Student: The target is a cytoplasmic protein from Methylomonas: MKPEDLQKLVTLPMPYGKYKGRVIADLPSHYLNWFAREGFPGGELGRLLALMQEMDHNGLKPLLDPLRQAKLFK

The starting nanobody, numbered sequentially along its chain, is: QVQLVESGGGLVQAGGSLRLSCAASGFTEEIFIMAWYRQAPGKEREWVAAILTIYDITRYADSVKGRFTISRDNAKNTVYLQMNSLKPEDTAVYYCNVFTFGSDGGFRAYWGQGTQVTVSA

The predicted pose of the binder on its target:
Amino acid sequence: MKPEDLQKLVTLPMPYGKYKGRVIADLPSHYLNWFAREGFPGGELGRLLALMQEMDHNGLKPLLDPLRQAKLFK
Amino acid sequence: QVQLVESGGGLVQAGGSLRLSCAASGFTEEIFIMAWYRQAPGKEREWVAAILTIYDITRYADSVKGRFTISRDNAKNTVYLQMNSLKPEDTAVYYCNVFTFGSDGGFRAYWGQGTQVTVSA
């Protein structure tokens, strides 16, 4: 995983499940915590979900807000 | 090997200032987030400020906005917290936190030991 992958947290939609279509950074804490308890999926999606869960757990979610705005201006 | 060392804590009167430092050493993985947290007695640990290093994006908890400033050395291995207009409610142990990207495609979080800040009325 690379620093540039942080943009995917605010751009990539959840591909399945209860919150299908919701951007990963907008998933509810309880859903991220469920993955943490039950296991994250494999591959890139799982790594992004794990990073998002950890950032959310530690109150770091506000760091992503400017990335949403930068995406909108590009 | 990997080490986070906080310094700059102490006793200060309300209205005063302190500058905390966190020196990160021994890291071979890329640090992408540097942050400060605090924990007062009997309370849960709370986020204070963070910096996203690749873009120099900073964010602050509402309780410290306008009073605290997070910054880092251009050499990228030391993070600072300048604390101005200190209040007794800022009394806490302050912790440094960093996140790294691992070569295995994951990430790791590291925590310092903490430094005590006490603000007297």
């Amino acid at each position: 995983m690379k620093p540039e992958d942080l943009q995917k947290l605010v751009t990539l939609p959840m591909p399945y499940g209860k919150y299908k279509g919701r951007v990963i950074a907008d998933l509810p804490s309880h859903y991220l915590n469920w993955f943490a308890r039950e296991g994250f999926p494999g591959g890139e999606l799982g790594r992004l979900l794990a990073l998002m869960q950890e950032m959310d757990h530690n109150g770091l979610k506000p760091l992503l807000d400017p990335l949403r705005q930068a995406k909108l201006f590009k | 090997q990997v080490q986070l060392v906080e310094s700059g804590g102490g006793l200060v009167q309300a209205g005063g200032s302190l500058r905390l430092s966190c020196a990160a050493s021994g890291f071979t993985e890329e640090i992408f987030i540097m942050a400060w947290y605090r924990q007062a007695p009997g309370k849960e640990r709370e986020w204070v400020a963070a910096i996203l290093t690749i873009y120099d994006i900073t964010r602050y908890a509402d309780s410290v906005k306008g009073r605290f400033t997070i910054s880092r050395d251009n050499a990228k291995n030391t993070v600072y917290l300048q604390m101005n207009s200190l209040k007794p409610e800022d009394t806490a142990v302050y912790y440094c936190n960093v996140f790294t990207f691992g070569s295995d495609g994951g990430f790791r979080a590291y925590w310092g030991q903490g430094t005590q800040v006490t603000v007297s009325a």

Tutor: All structures and binding effects here are computed predictions, not laboratory findings.

Student: In the binder's CDR1, I33 rests against the target's M55, L60 and L63. What does I33→N do?

Tutor: Predicted affinity decreases. The pose shifts, N33 keeps only L63, and the binder's framework Y37 loses its hydrogen bond to the backbone of target N58. A polar amide probably suits this hydrophobic patch poorly.

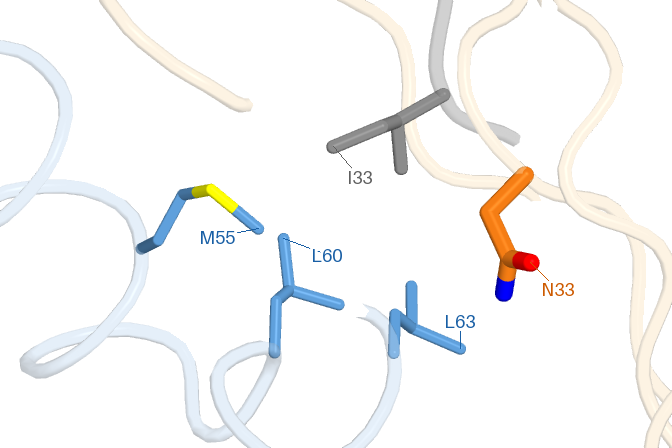
I33→N beside target M55, L60 and L63, with the old side chain gray, the new one orange and the target's residues blue. The close-ups each come from a single predicted structure, whose polar contacts are dashed; some don't hold up in repeat predictions, and the text doesn't count them.

Student: R59 in CDR2 touches target P62, L63 and P66, and hydrogen-bonds to the P62 backbone. What about R59→I?

Tutor: This mutant's predicted affinity decreases. Isoleucine reaches the same residues but cannot make the hydrogen bond, which may explain the loss.

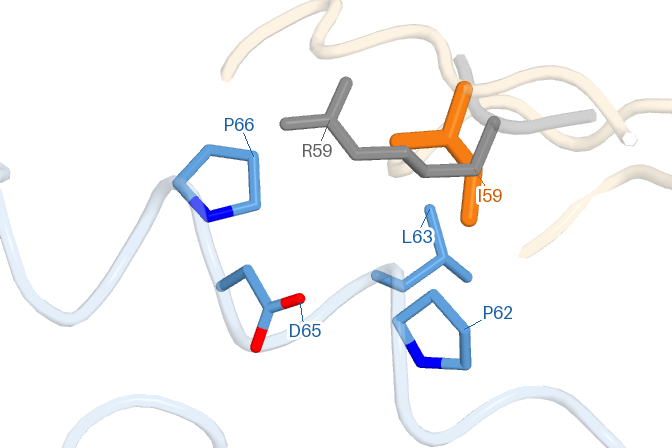
R59→I near target P62, L63, D65 and P66.

Student: And R59→L, at that same position?

Tutor: Again, predicted affinity decreases. Leucine retains target P62 and L63 but gives up both P66 and the hydrogen bond.

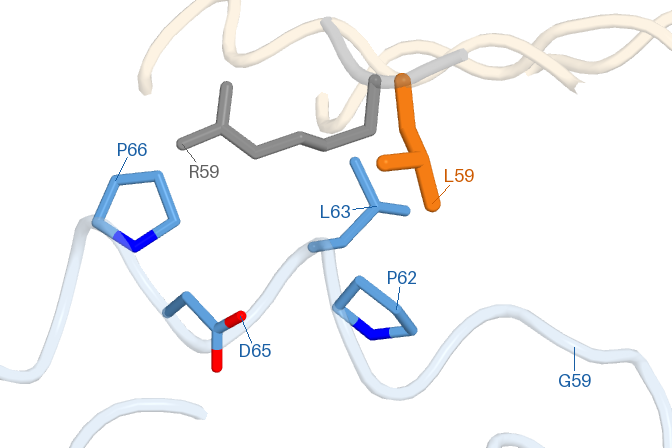
R59→L near target G59, P62, L63, D65 and P66.

Student: How does R59→M compare with the arginine?

Tutor: It also decreases predicted affinity, and methionine touches only target P66. Arginine seems to offer what these hydrophobic replacements lack: a long stem for packing with a tip that donates hydrogen bonds.

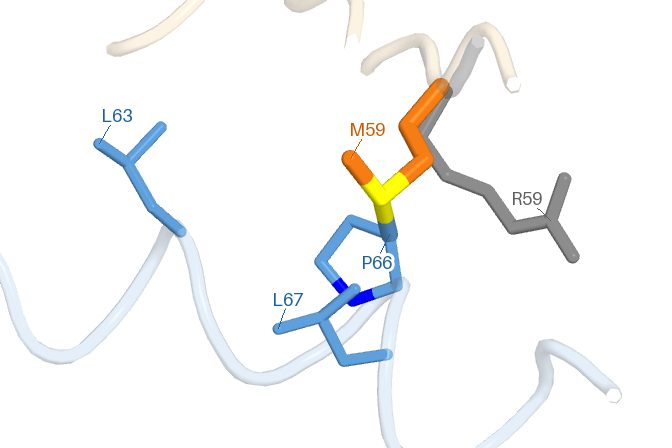
R59→M near target L63, P66 and L67, with the old binder laid onto the new pose.

Student: I54 in CDR2 touches target P3, while F107 in CDR3 lies against target A50, L51 and E54. What follows from I54→M/F107→Y?

Tutor: Predicted affinity is about the same. M54 adds target L6 as the binder's L52 loses it. Y107 keeps the old ring's contacts and hydrogen-bonds to the backbone of target A50. The mutations could be individually neutral or could offset each other.

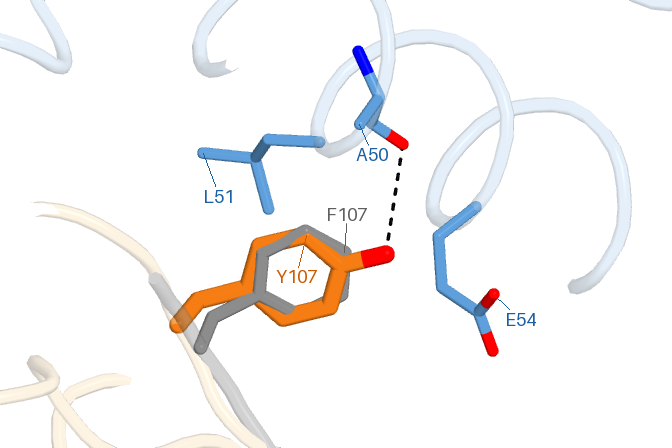
F107→Y beside target A50, L51 and E54.

Student: The binder's own A50, in CDR2, touches target L63, and F99 in CDR3 meets target E54 and L60. What about A50→L/F99→Y?

Tutor: Predicted affinity decreases sharply, and no reliable binding arrangement emerges. Both side chains grow, so crowding is plausible, but neither mutation can be singled out.

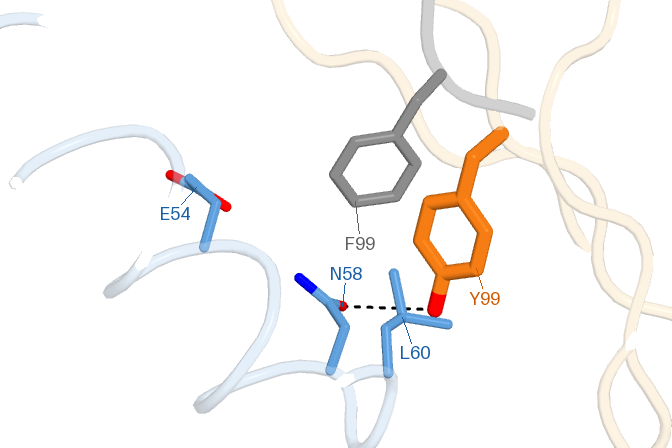
F99→Y near target E54, N58 and L60.

Student: N97 in CDR3 has no consistent contact with the target. Does N97→L matter?

Tutor: It leaves predicted affinity essentially unchanged. Leucine only grazes target N58 and L60, probably burying too little surface to help.

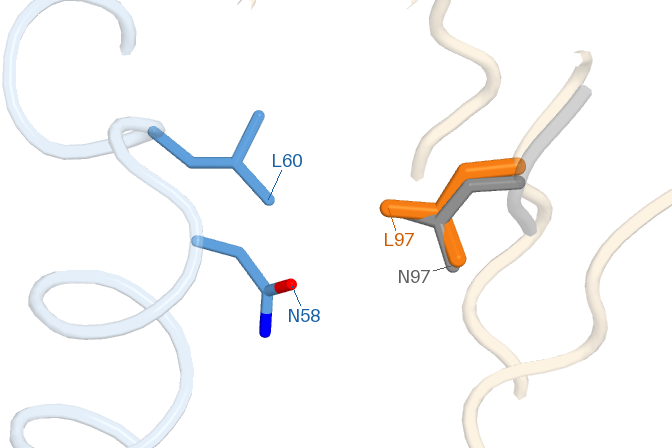
N97→L near target N58 and L60.

Student: I57 in CDR2 sits against target P66 and L67. What happens with I57→R?

Tutor: There is a large decrease in predicted affinity, and the binder's placement becomes uncertain. A long, charged side chain may be hard to accommodate against these nonpolar helix residues.

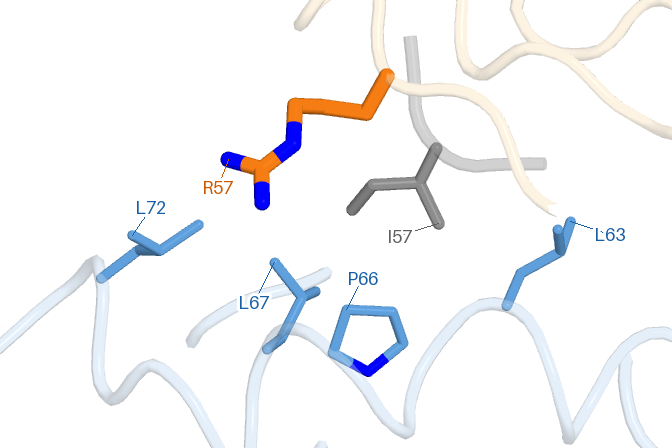
I57→R near target L63, P66, L67 and L72.

Student: What about F107→H alone, changing the ring beside target A50, L51 and E54?

Tutor: Predicted affinity increases, making this the best design so far. Histidine keeps those contacts and adds a hydrogen bond to E54, so a polar ring likely suits the spot where leucine and glutamate meet. The binder's F99 also gains target L51. R59 loses its backbone hydrogen bond, so that bond appears not to be indispensable.

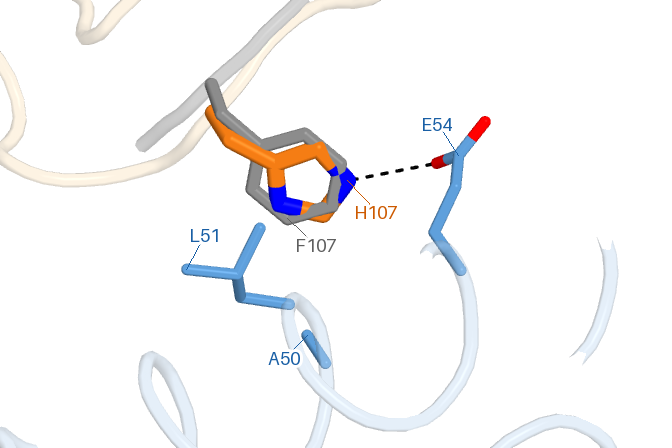
F107→H beside target A50, L51 and E54.

Student: With H107 carried forward, how does I57→W fare at the contact with target P66 and L67?

Tutor: Predicted affinity decreases, even though R59 recovers its hydrogen bond. Tryptophan holds P66 but loses L67. Together with the arginine result, this suggests the site prefers a compact hydrophobic side chain.

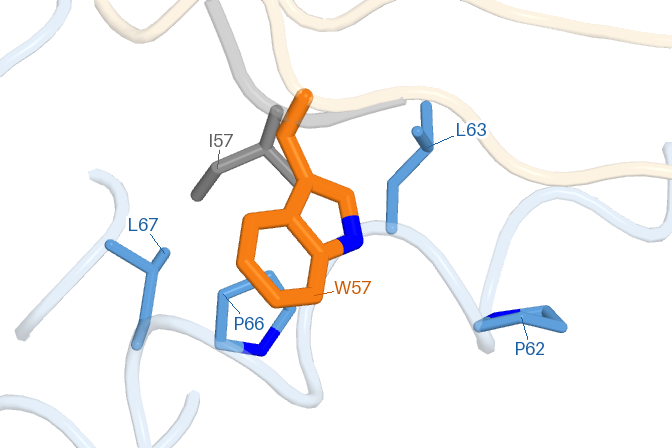
I57→W near target P62, L63, P66 and L67.

Student: In the best design so far, F101 in CDR3 touches target M1, K2, P3 and L51. What does F101→V do?

Tutor: Predicted affinity decreases steeply, with no dependable pose to inspect. Valine is hydrophobic too, but probably too short to bridge the target's N-terminus and the helix carrying L51.

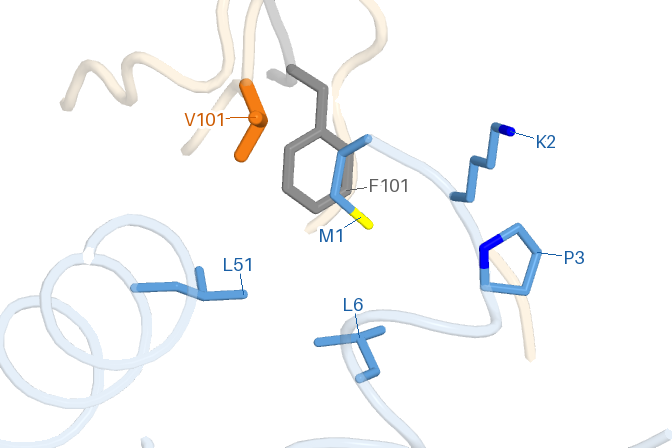
F101→V near target M1, K2, P3, L6 and L51.

Student: D104 in CDR3 just brushes target R47. What about reversing its charge with D104→R?

Tutor: Predicted affinity hardly moves. R104 finds no lasting partner, though the binder's F101 picks up target L6. Position 104 probably faces mostly solvent, where its charge matters little.

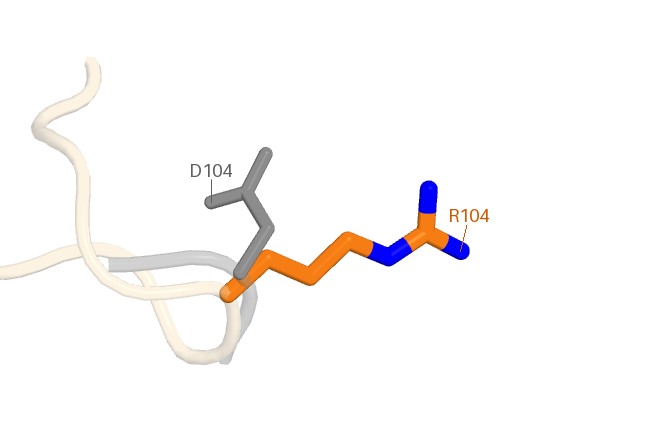
D104→R, with no target residue close enough to be drawn.

Student: Y55 in CDR2 touches target L67, and G106 in CDR3 only skims target R47. What comes of Y55→L/G106→W?

Tutor: The pair increases predicted affinity and joins H107 in the best design so far. L55 contacts target L72 instead of L67, while W106 spreads across target G46, R47 and A50. Covering that helix surface with a broad ring is a plausible benefit, but the two mutations' contributions cannot be separated.

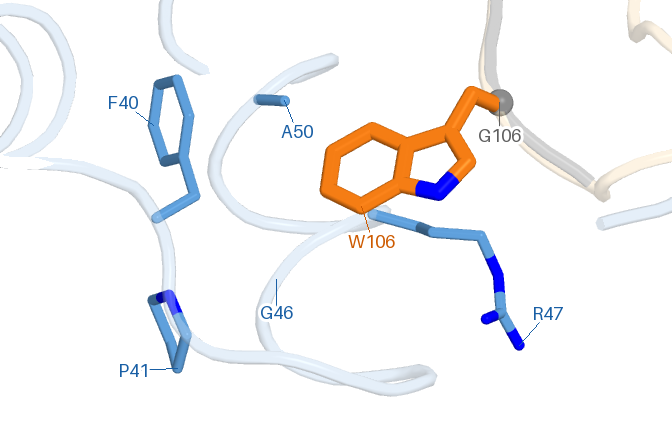
G106→W near target F40, P41, G46, R47 and A50.

Student: The binder's F99 now lies against target L51, E54 and L60. What is the effect of F99→N?

Tutor: A large decrease in predicted affinity. Asparagine makes no stable target contact. The binder's I33 also loses target M55, and H107 loses its hydrogen bond to E54. The phenylalanine likely both covers the leucines and helps position other interface residues.

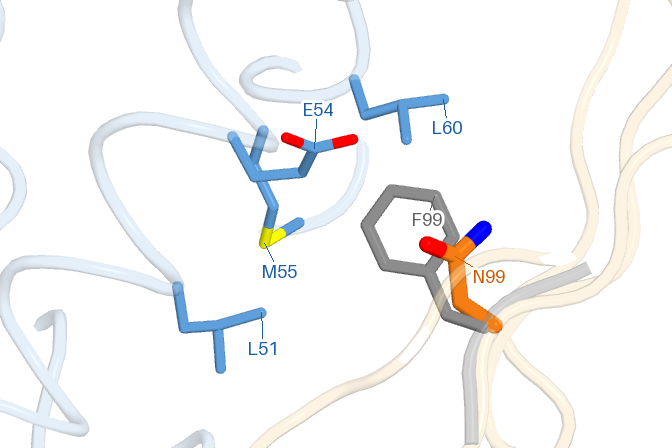
F99→N near target L51, E54, M55 and L60.

Student: And A50→G, removing the binder methyl group that touches target L63?

Tutor: Predicted affinity stays roughly level, so alanine remains. Glycine is left with only a faint L63 contact, suggesting the methyl contributes little.

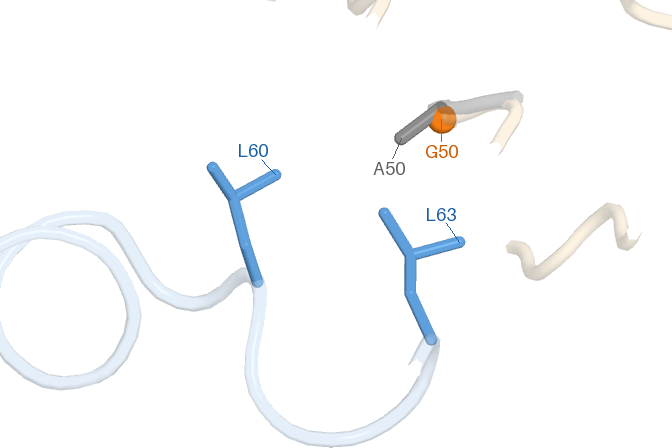
Binder A50→G near target L60 and L63.

Student: A109 in CDR3 makes a glancing contact with target E54. What does A109→S do?

Tutor: With this mutation, predicted affinity increases, and the serine is kept. Its hydroxyl hydrogen-bonds to E54, giving that glutamate a second partner alongside H107, which is the likely benefit. The binder's W106 also gains target F40.

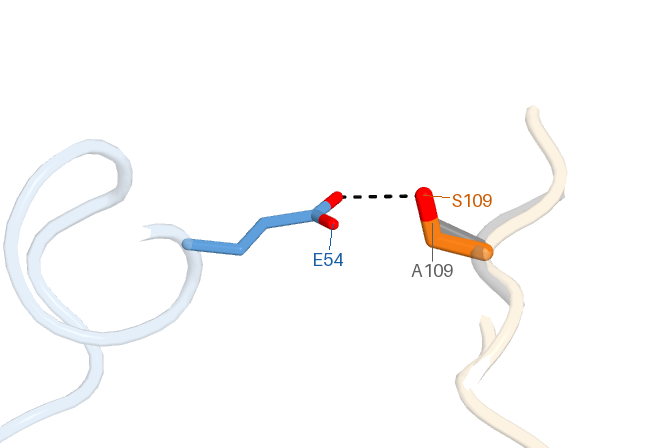
A109→S beside target E54.

Student: Which design is best overall?

Tutor: The one carrying Y55→L/G106→W/F107→H/A109→S. Its predicted affinity is far above the starting design's, and its interface is confidently modelled. Its sequence is: QVQLVESGGGLVQAGGSLRLSCAASGFTEEIFIMAWYRQAPGKEREWVAAILTILDITRYADSVKGRFTISRDNAKNTVYLQMNSLKPEDTAVYYCNVFTFGSDGWHRSYWGQGTQVTVSA

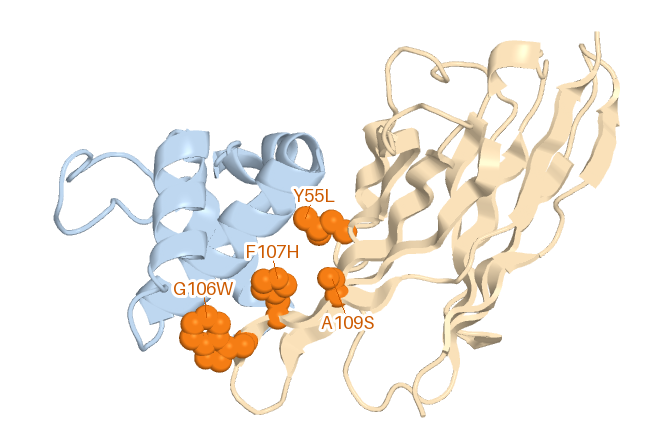
The whole final complex, with the target pale blue, the binder pale orange and the side chains that differ from the start as orange spheres.

Student: So what does this target want from a binder?

Tutor: The predictions favor hydrophobic coverage with well-placed hydrogen bonds around it. On the binder, that means a hydrophobic residue at 33 against target M55 and L63, phenylalanine at 99 over L51 and L60, and phenylalanine at 101 reaching the target's N-terminus. Position 57 does best with compact isoleucine by target P66, and 59 with arginine by P62.

They also favor histidine at 107 and serine at 109 as partners for target E54. Tryptophan at 106, covering target F40, G46, R47 and A50, is supported only together with leucine at 55.

They argue against small polar residues at 33 or 99, shrinking 101, charge or bulk at 57, purely hydrophobic replacements at 59, and enlarging 50 and 99 together. The mutations tried at 97 and 104, on the fringe of the interface, make little predicted difference.